Mutating a nanobody against a RelE/ParE family toxin

The target is a type II toxin-antitoxin system RelE/ParE family toxin from Actinospica.

Target sequence: MPRHKDKETDEEQRRTYWIDWKPAAIDAATLLYREDKLGAQLVLTAVYELGDNPRPGNSANLGRGGLRRLLLGYYRVLYKVSEKNATVTVIMVAKAPHPQ

Starting nanobody, numbered sequentially along the chain: QVQLVESGGGLVQAGGSLRLSCTASGRTSSIGVIAWFRQAPGKERDRVSAIDWSSDSTWYHDSVKGRFTISRDNAKNTVYLQMNSLKPEDTAVYYCAANPPGRSRSLDFLDYWGQGTQVTVSS

Predicted starting complex, target first:
């Protein structure tokens, strides 16, 4: 059975993305590293994985402009995907008081 | 334990060209990305261009696209920044920086930095 590549091409032509950070997100990650080193390492690892998969299952679309939120237990990462620039930009990193 | 040394800076007239070099030594297997940054007096350091050490994928700031080209010489552990059509706004100290493996294509949180090389573009 022949398979048409036209409909499957988007998944087979996955891009890799550069990871960029807004200054406020850098400050937040730096503070998190000081106060919660293991949490900061978890966040950084997950953020760098966005370079290969910018829309993972634990991320939600927040509307137009490519804005998304990554959910990691207690941690939230607000970021934006630019297809024009092949870039993920981290906007905010936050730790919620409780995982519920 | 990676050392980065920049070279190739200097004074050039607007419209001219320069090629910067960044040579890495030491534990070069600890490099994932090499990037160029620049800082003009009184301004924040800004991203210029980057190259993924393993795949040769490149990134350019919009202000330099079409004018600057980053490249790598695999045999010499050297990254070049070819800067064409230079403008006075390109005047800055240019820094080479590198990330360790596991930090994919990051443009931030770079662990290794060179000392910088001055580029001055006169009008």
């Amino acid at each position: 059975m022949p398979r048409h590549k036209d409909k499957e091409t988007d998944e087979e032509q996955r891009r890799t993305y550069w990871i960029d950070w807004k200054p406020a997100a850098i400050d937040a990650a730096t503070l998190l590293y000081r106060e919660d080193k293991l949490g900061a390492q978890l966040v950084l690892t997950a953020v760098y994985e966005l370079g290969d998969n910018p829309r993972p299952g634990n991320s939600a679309n927040l509307g137009r402009g490519g804005l998304r939120r990554l959910l990691l237990g207690y941690y939230r990462v607000l970021y934006k995907v630019s297809e024009k620039n092949a870039t993920v930009t981290v906007i905010m990193v936050a730790k919620a008081p409780h995982p519920q | 334990q990676v050392q980065l040394v920049e070279s190739g800076g200097g004074l050039v007239q607007a419209g001219g060209s320069l090629r910067l070099s960044c040579t890495a030594s030491g534990r070069t297997s600890s490099i994932g990305v090499i990037a160029w940054f620049r800082q003009a007096p009184g301004k924040e350091r800004d991203r210029v261009s980057a190259i993924d050490w393993s795949s040769d994928s490149t990134w350019y700031h919009d202000s330099v696209k079409g004018r600057f080209t980053i490249s790598r010489d695999n045999a010499k552990n050297t990254v070049y920044l070819q800067m064409n059509s230079l403008k006075p706004e390109d005047t800055a100290v240019y820094y080479c920086a590198a990330n360790p493996p596991g930090r994919s294509r990051s443009l931030d949180f770079l662990d290794y930095w060179g000392q910088g090389t001055q580029v001055t573009v006169s009008s």

The structures and effects described here all come from computational prediction, and none has been confirmed by experiment.

Q: With the starting nanobody as the baseline, what is the effect of I51→Y in CDR2?

A: The predicted effect is neutral, and the baseline stays. Binder I51 only grazes target W18, and tyrosine does no more despite its larger ring. Elsewhere, binder R105 gains a hydrogen bond to the backbone of target Y17 and a salt bridge with target D52, while binder S106 gains a hydrogen bond to target Y48. These additions bring no clear benefit in this design.

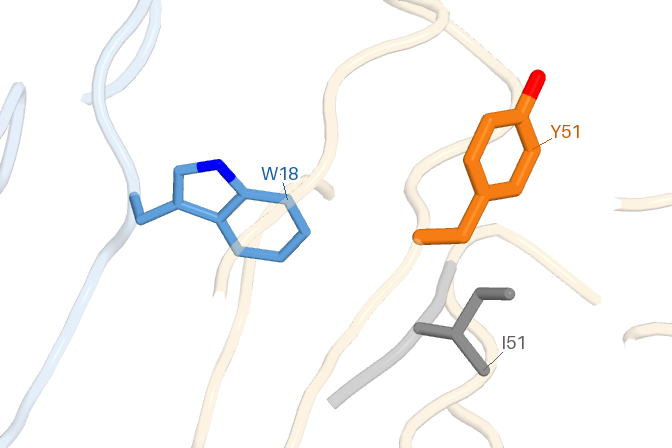
Binder mutation I51→Y beside target W18, with the old side chain in gray, the new one in orange and the target in blue. Dashes in these pictures mark polar contacts in a single prediction; the text counts only contacts that most of the models share.

Q: How does F109→L in CDR3 compare with the baseline?

A: It is inferior by the score and is set aside. Binder F109 rests against target W21 and the helix residue I26, whereas the leucine design cannot be placed reliably on the target. Leucine is still hydrophobic, but it is smaller and has no flat aromatic face, which may make it a poorer partner for the tryptophan.

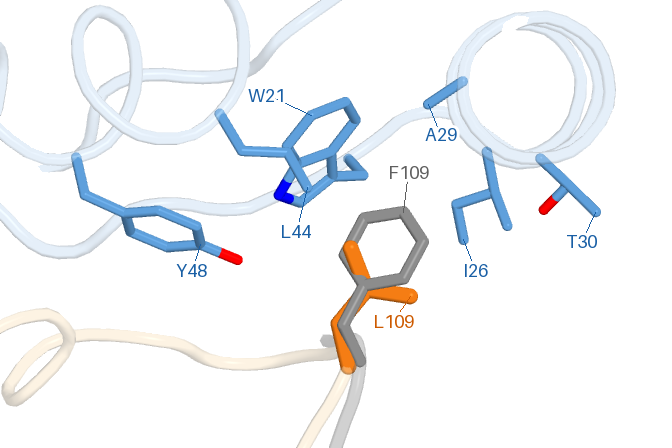
Binder mutation F109→L, with target residues including W21, I26, L44 and Y48.

Q: What follows from R105→T in CDR3?

A: This mutation is predicted to weaken binding, so arginine stays. Binder R105 lies along target T16, Y17 and W18, hydrogen-bonds to T16, and pairs its backbone with that of target I19. With threonine, the model finds no dependable binding arrangement. A short, branched side chain probably cannot cover the stretch of target that arginine spans.

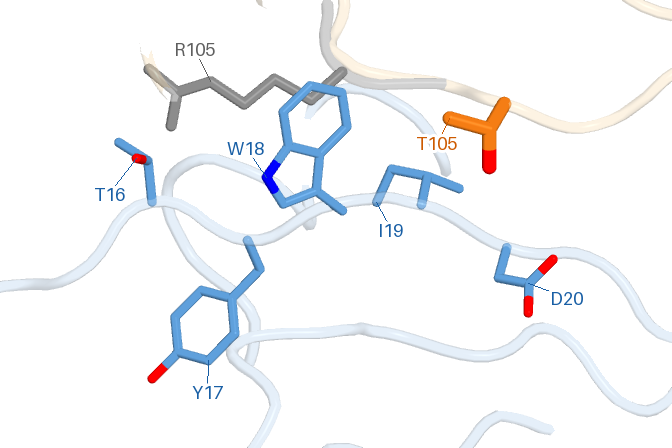
Binder mutation R105→T, overlaid on the baseline pose, with target residues T16 through D20.

Q: What does L110→F in CDR3 do?

A: It is expected to enhance affinity, and this design becomes the baseline. Neither leucine nor phenylalanine at binder position 110 keeps a consistent contact with the target. The changes appear nearby: binder R105 gains a hydrogen bond to the target Y17 backbone and a salt bridge with target D52, and binder S106 gains a hydrogen bond to target Y48.

The larger ring may support CDR3 in a favorable shape. However, the same contacts appear with I51→Y without a benefit, so they do not fully explain the result.

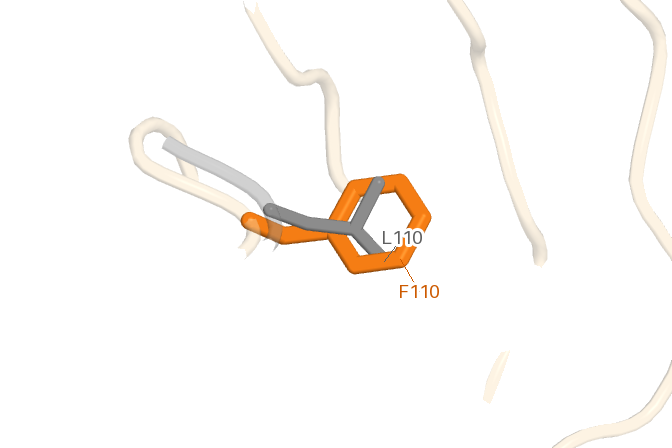
Binder mutation L110→F, with no target residue near enough to be drawn.

Q: On the baseline that now carries F110, how does S106→T in CDR3 fare?

A: The predicted effect is negative, and serine is retained. Binder S106 both touches target Y48 and hydrogen-bonds to it. Threonine keeps the touch but loses the hydrogen bond. Both residues have a hydroxyl, so the likely difficulty is geometric: the added methyl group may keep that hydroxyl from pointing toward the tyrosine.

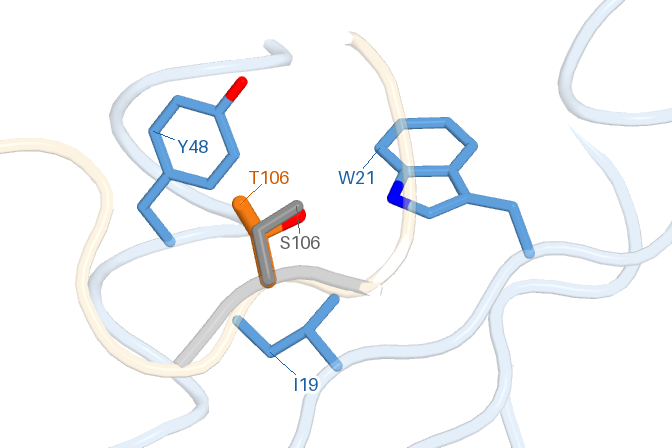
Binder mutation S106→T, with target I19, W21 and Y48.

Q: What happens with D52→L in the binder's CDR2?

A: The design is far inferior by the score and is dropped. Binder D52, which is distinct from the target D52 in the salt bridge, sits against target W18, and leucine does too. What disappears is at binder R105, which loses both its packing against target Y17 and its hydrogen bond to that residue's backbone. The aspartate may help hold the neighboring CDR3 in place, a role that a hydrophobic replacement would not fill even though it seems a natural match for tryptophan.

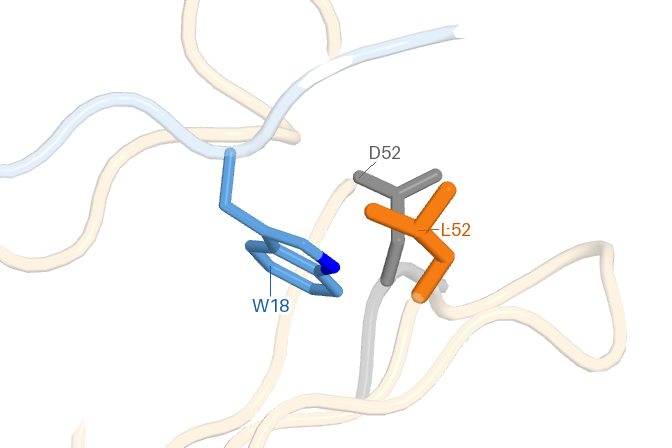
Binder mutation D52→L beside target W18.

Q: What is the outcome of F109→E in CDR3?

A: Affinity is expected to fall sharply, so the baseline is unchanged. The phenylalanine's contacts with target W21 and I26 are largely nonpolar, and the glutamate design has no trustworthy predicted placement. Putting a carboxylate on this patch would probably cost it favorable interactions with water, in addition to removing the aromatic packing.

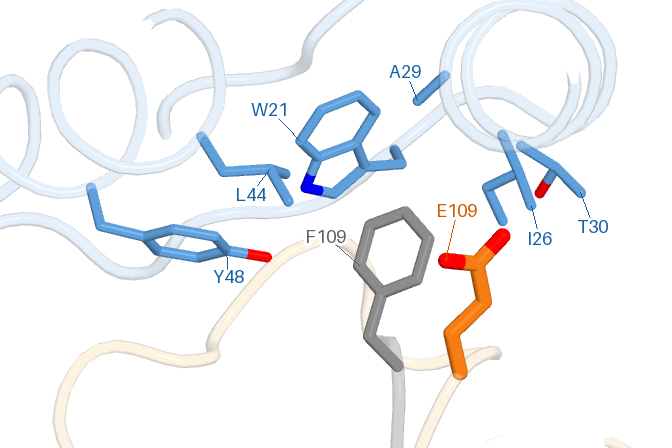
Binder mutation F109→E, overlaid on the baseline pose, with target residues including W21, I26, L44 and Y48.

Q: How does the binder respond to A50→D in CDR2?

A: The predicted effect is strongly negative, and alanine stays. The methyl group of binder A50 lies against target W18, a ring also contacted by binder V33, D52, W59, R105 and L107. With aspartate, the model cannot settle on a complex. In such close quarters, the added size, the charge or both could be responsible.

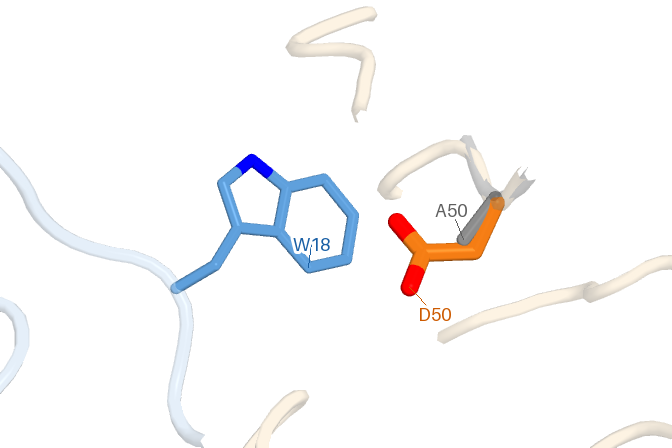
Binder mutation A50→D, overlaid on the baseline pose, beside target W18.

Q: What does T58→K in CDR2 change?

A: Predicted binding is essentially unchanged, and the mutation is not carried forward. Binder T58 makes only glancing contact with target W18, while K58 forms a hydrogen bond to it through the binder's backbone. Such a bond does not require a lysine side chain, which may be why the extra length and positive charge count for little.

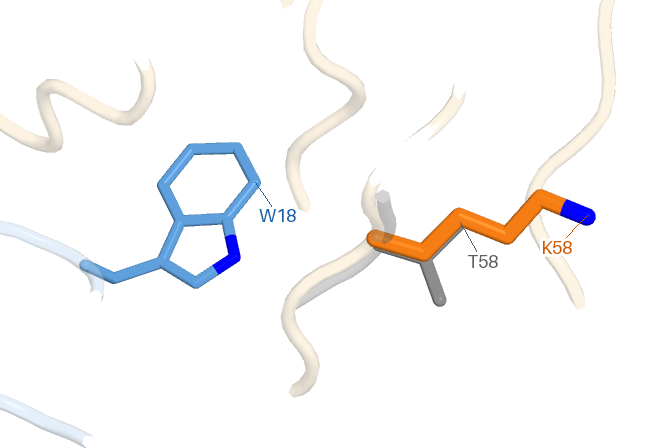
Binder mutation T58→K beside target W18.

Q: What is the result of A50→L in CDR2?

A: It is predicted to weaken binding greatly and is not kept. The alanine's contact with target W18 gives way to a complex whose arrangement is uncertain. Leucine is uncharged and hydrophobic, yet it fares badly just as aspartate does. Both are larger than alanine, so the simplest inference is that this position has little spare room.

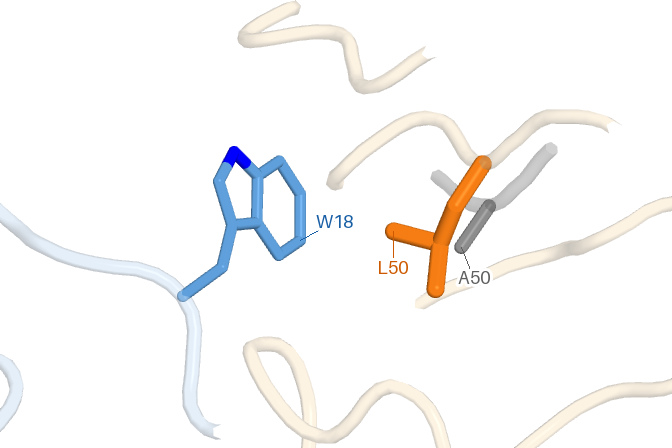
Binder mutation A50→L beside target W18.

Q: How does R105→Q in CDR3 measure up?

A: Glutamine is inferior by the score, so R105 remains. In this baseline, the arginine packs along target T16, Y17 and W18, hydrogen-bonds to the backbones of target Y17 and G51, and forms a salt bridge with target D52. Glutamine preserves the W18 contact, the Y17 hydrogen bond and the backbone pairing with target I19, and it hydrogen-bonds to T16.

It gives up the G51 bond, the salt bridge and the packing on T16 and Y17. Together with the threonine design, this suggests that the site favors arginine's reach and positive charge.

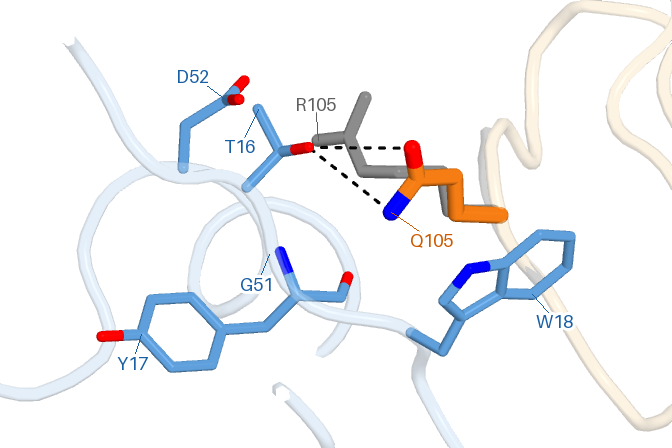
Binder mutation R105→Q, with target T16, Y17, W18, G51 and D52.

Q: What comes of P100→D in CDR3?

A: A large reduction in affinity is expected, and proline is retained. Binder P100 has no persistent contact with the target, yet the aspartate design cannot be docked with any certainty. Direct contacts therefore do not explain the outcome. Proline restricts backbone motion and may help shape CDR3, although the new negative charge could also be disruptive.

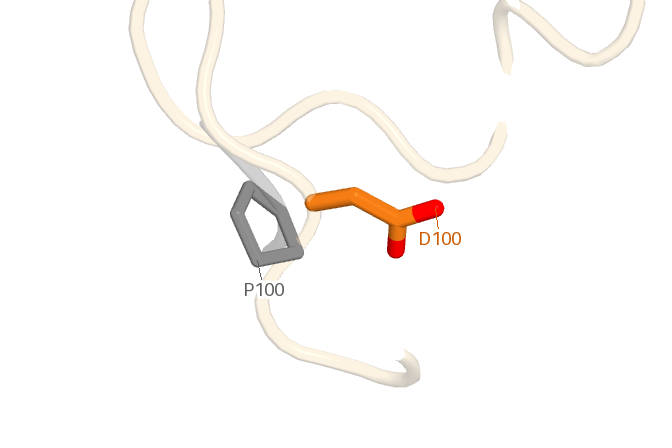
Binder mutation P100→D, overlaid on the baseline pose, with no target residue near enough to be drawn.

Q: Where does F109→I in CDR3 stand against the baseline?

A: It is much inferior by the score and is discarded. The phenylalanine packs against target W21 and I26, but the isoleucine design yields no reliable binding geometry. Leucine, glutamate and isoleucine all fall short here, so hydrophobicity alone appears insufficient. The size and flat shape of the ring are probably what suit this patch.

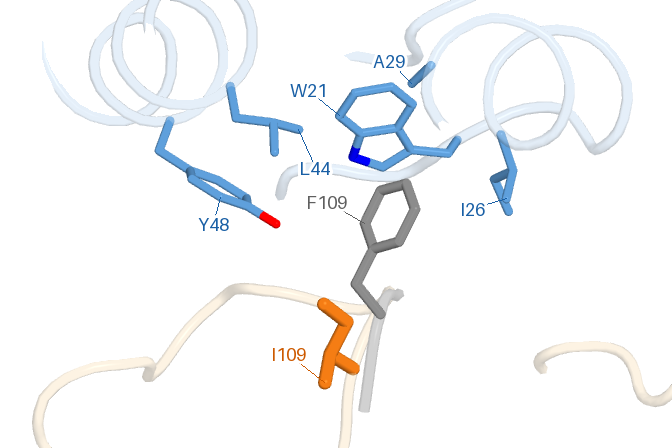
Binder mutation F109→I, with target residues including W21, I26, L44 and Y48.

Q: What effect does R103→Y in CDR3 have?

A: It is predicted to strengthen binding greatly, and the design becomes the baseline. Binder R103 packs against target Y48 without forming a salt bridge. Tyrosine keeps the Y48 contact and adds target L44, a turn away on the same helix. A broad aromatic ring plausibly covers this leucine and tyrosine surface better than a flexible, charged side chain does.

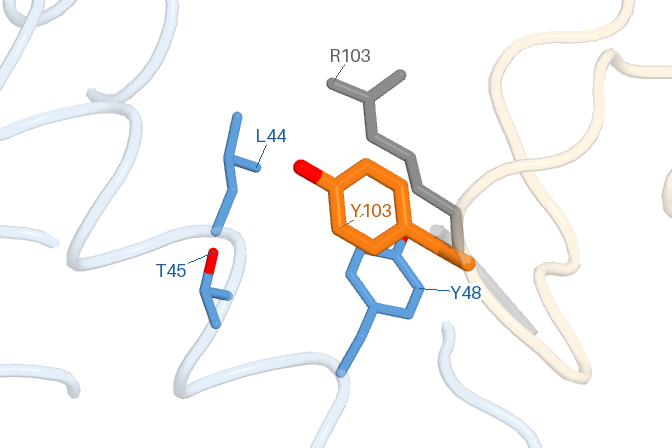
Binder mutation R103→Y, with target L44, T45 and Y48.

Q: With Y103 and F110 in the baseline, what does L107→Y in CDR3 do?

A: The predicted effect is markedly negative, so leucine stays. Binder L107 lies against target W18 and D20 while its backbone hydrogen-bonds to that of target I19, at the edge of a strand. The tyrosine design's position on the target is left unresolved. Its longer, rigid side chain may not fit this space without disturbing the backbone pairing.

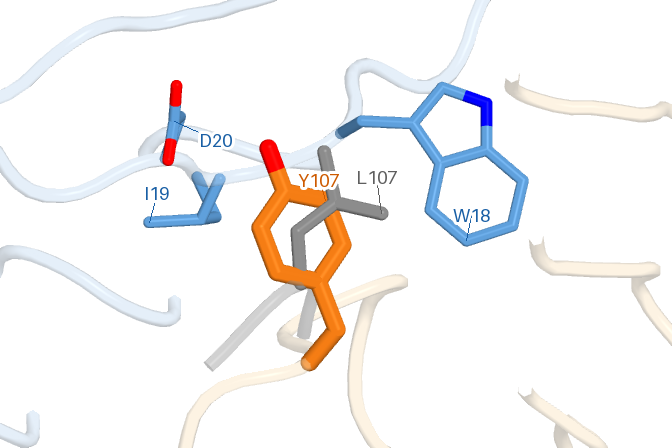
Binder mutation L107→Y, with target W18, I19 and D20.

Q: How does Y103→V in CDR3 turn out?

A: Valine is expected to reduce affinity and is not adopted. It still touches target Y48 but loses the tyrosine's contact with target L44. Both arginine and valine contact Y48 alone, and both are inferior to tyrosine by the score. This supports the inference that spanning the two helix residues is what makes the ring useful.

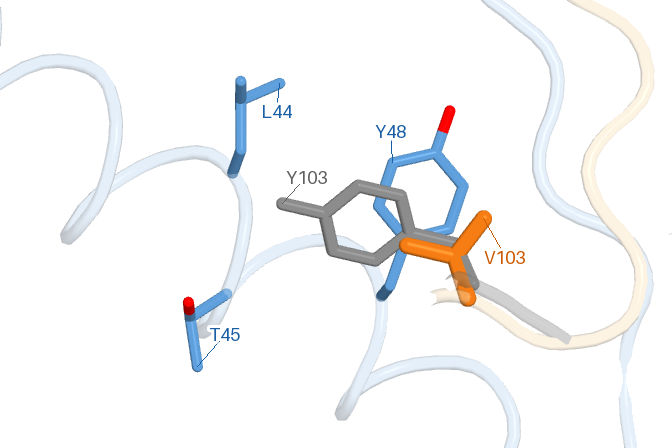
Binder mutation Y103→V, with target L44, T45 and Y48.

The best design overall carries R103→Y/L110→F. It is far superior to the starting nanobody by the score, and its interface is predicted with confidence.

Final sequence: QVQLVESGGGLVQAGGSLRLSCTASGRTSSIGVIAWFRQAPGKERDRVSAIDWSSDSTWYHDSVKGRFTISRDNAKNTVYLQMNSLKPEDTAVYYCAANPPGYSRSLDFFDYWGQGTQVTVSS

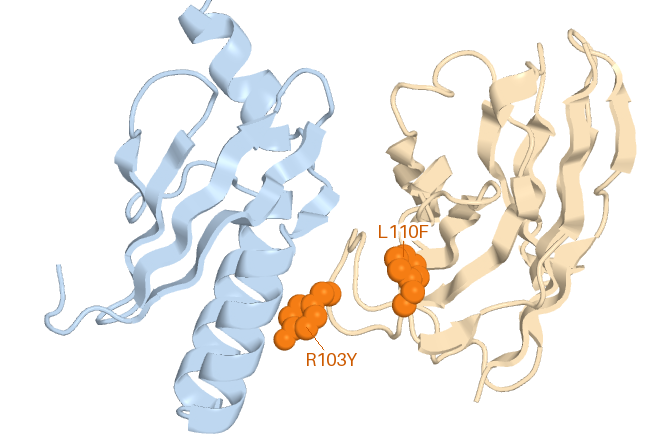
The whole final complex, with the target in pale blue, the binder in pale orange and the side chains that differ from the start as orange spheres.

The predictions favor a binder that encloses target W18 and pairs its backbone with the strand at target I19. Binder V33, A50, D52, S57, T58 and W59 gather around the tryptophan, while R105 and L107 supply the backbone pairing. Here the preferred side chains are a small alanine at binder position 50, aspartate at 52, leucine at 107, and a long, positive arginine at 105 that reaches target D52.

On the neighboring surfaces, the predictions favor aromatic rings: binder Y103 across target L44 and Y48, and binder F109 against target W21. Binder S106 adds a small hydroxyl for bonding to Y48. Binder P100 and F110 are also preferred, possibly because they shape CDR3. The final model includes salt bridges from binder R47 to target D20 and from binder D62 to target K84, but no design tests their value.

The changes to avoid, by these predictions, are added bulk at binder positions 50, 106 and 107, shorter neutral residues at 105, leucine at 52, aspartate at 100, and loss of the aromatic ring at 103 or 109.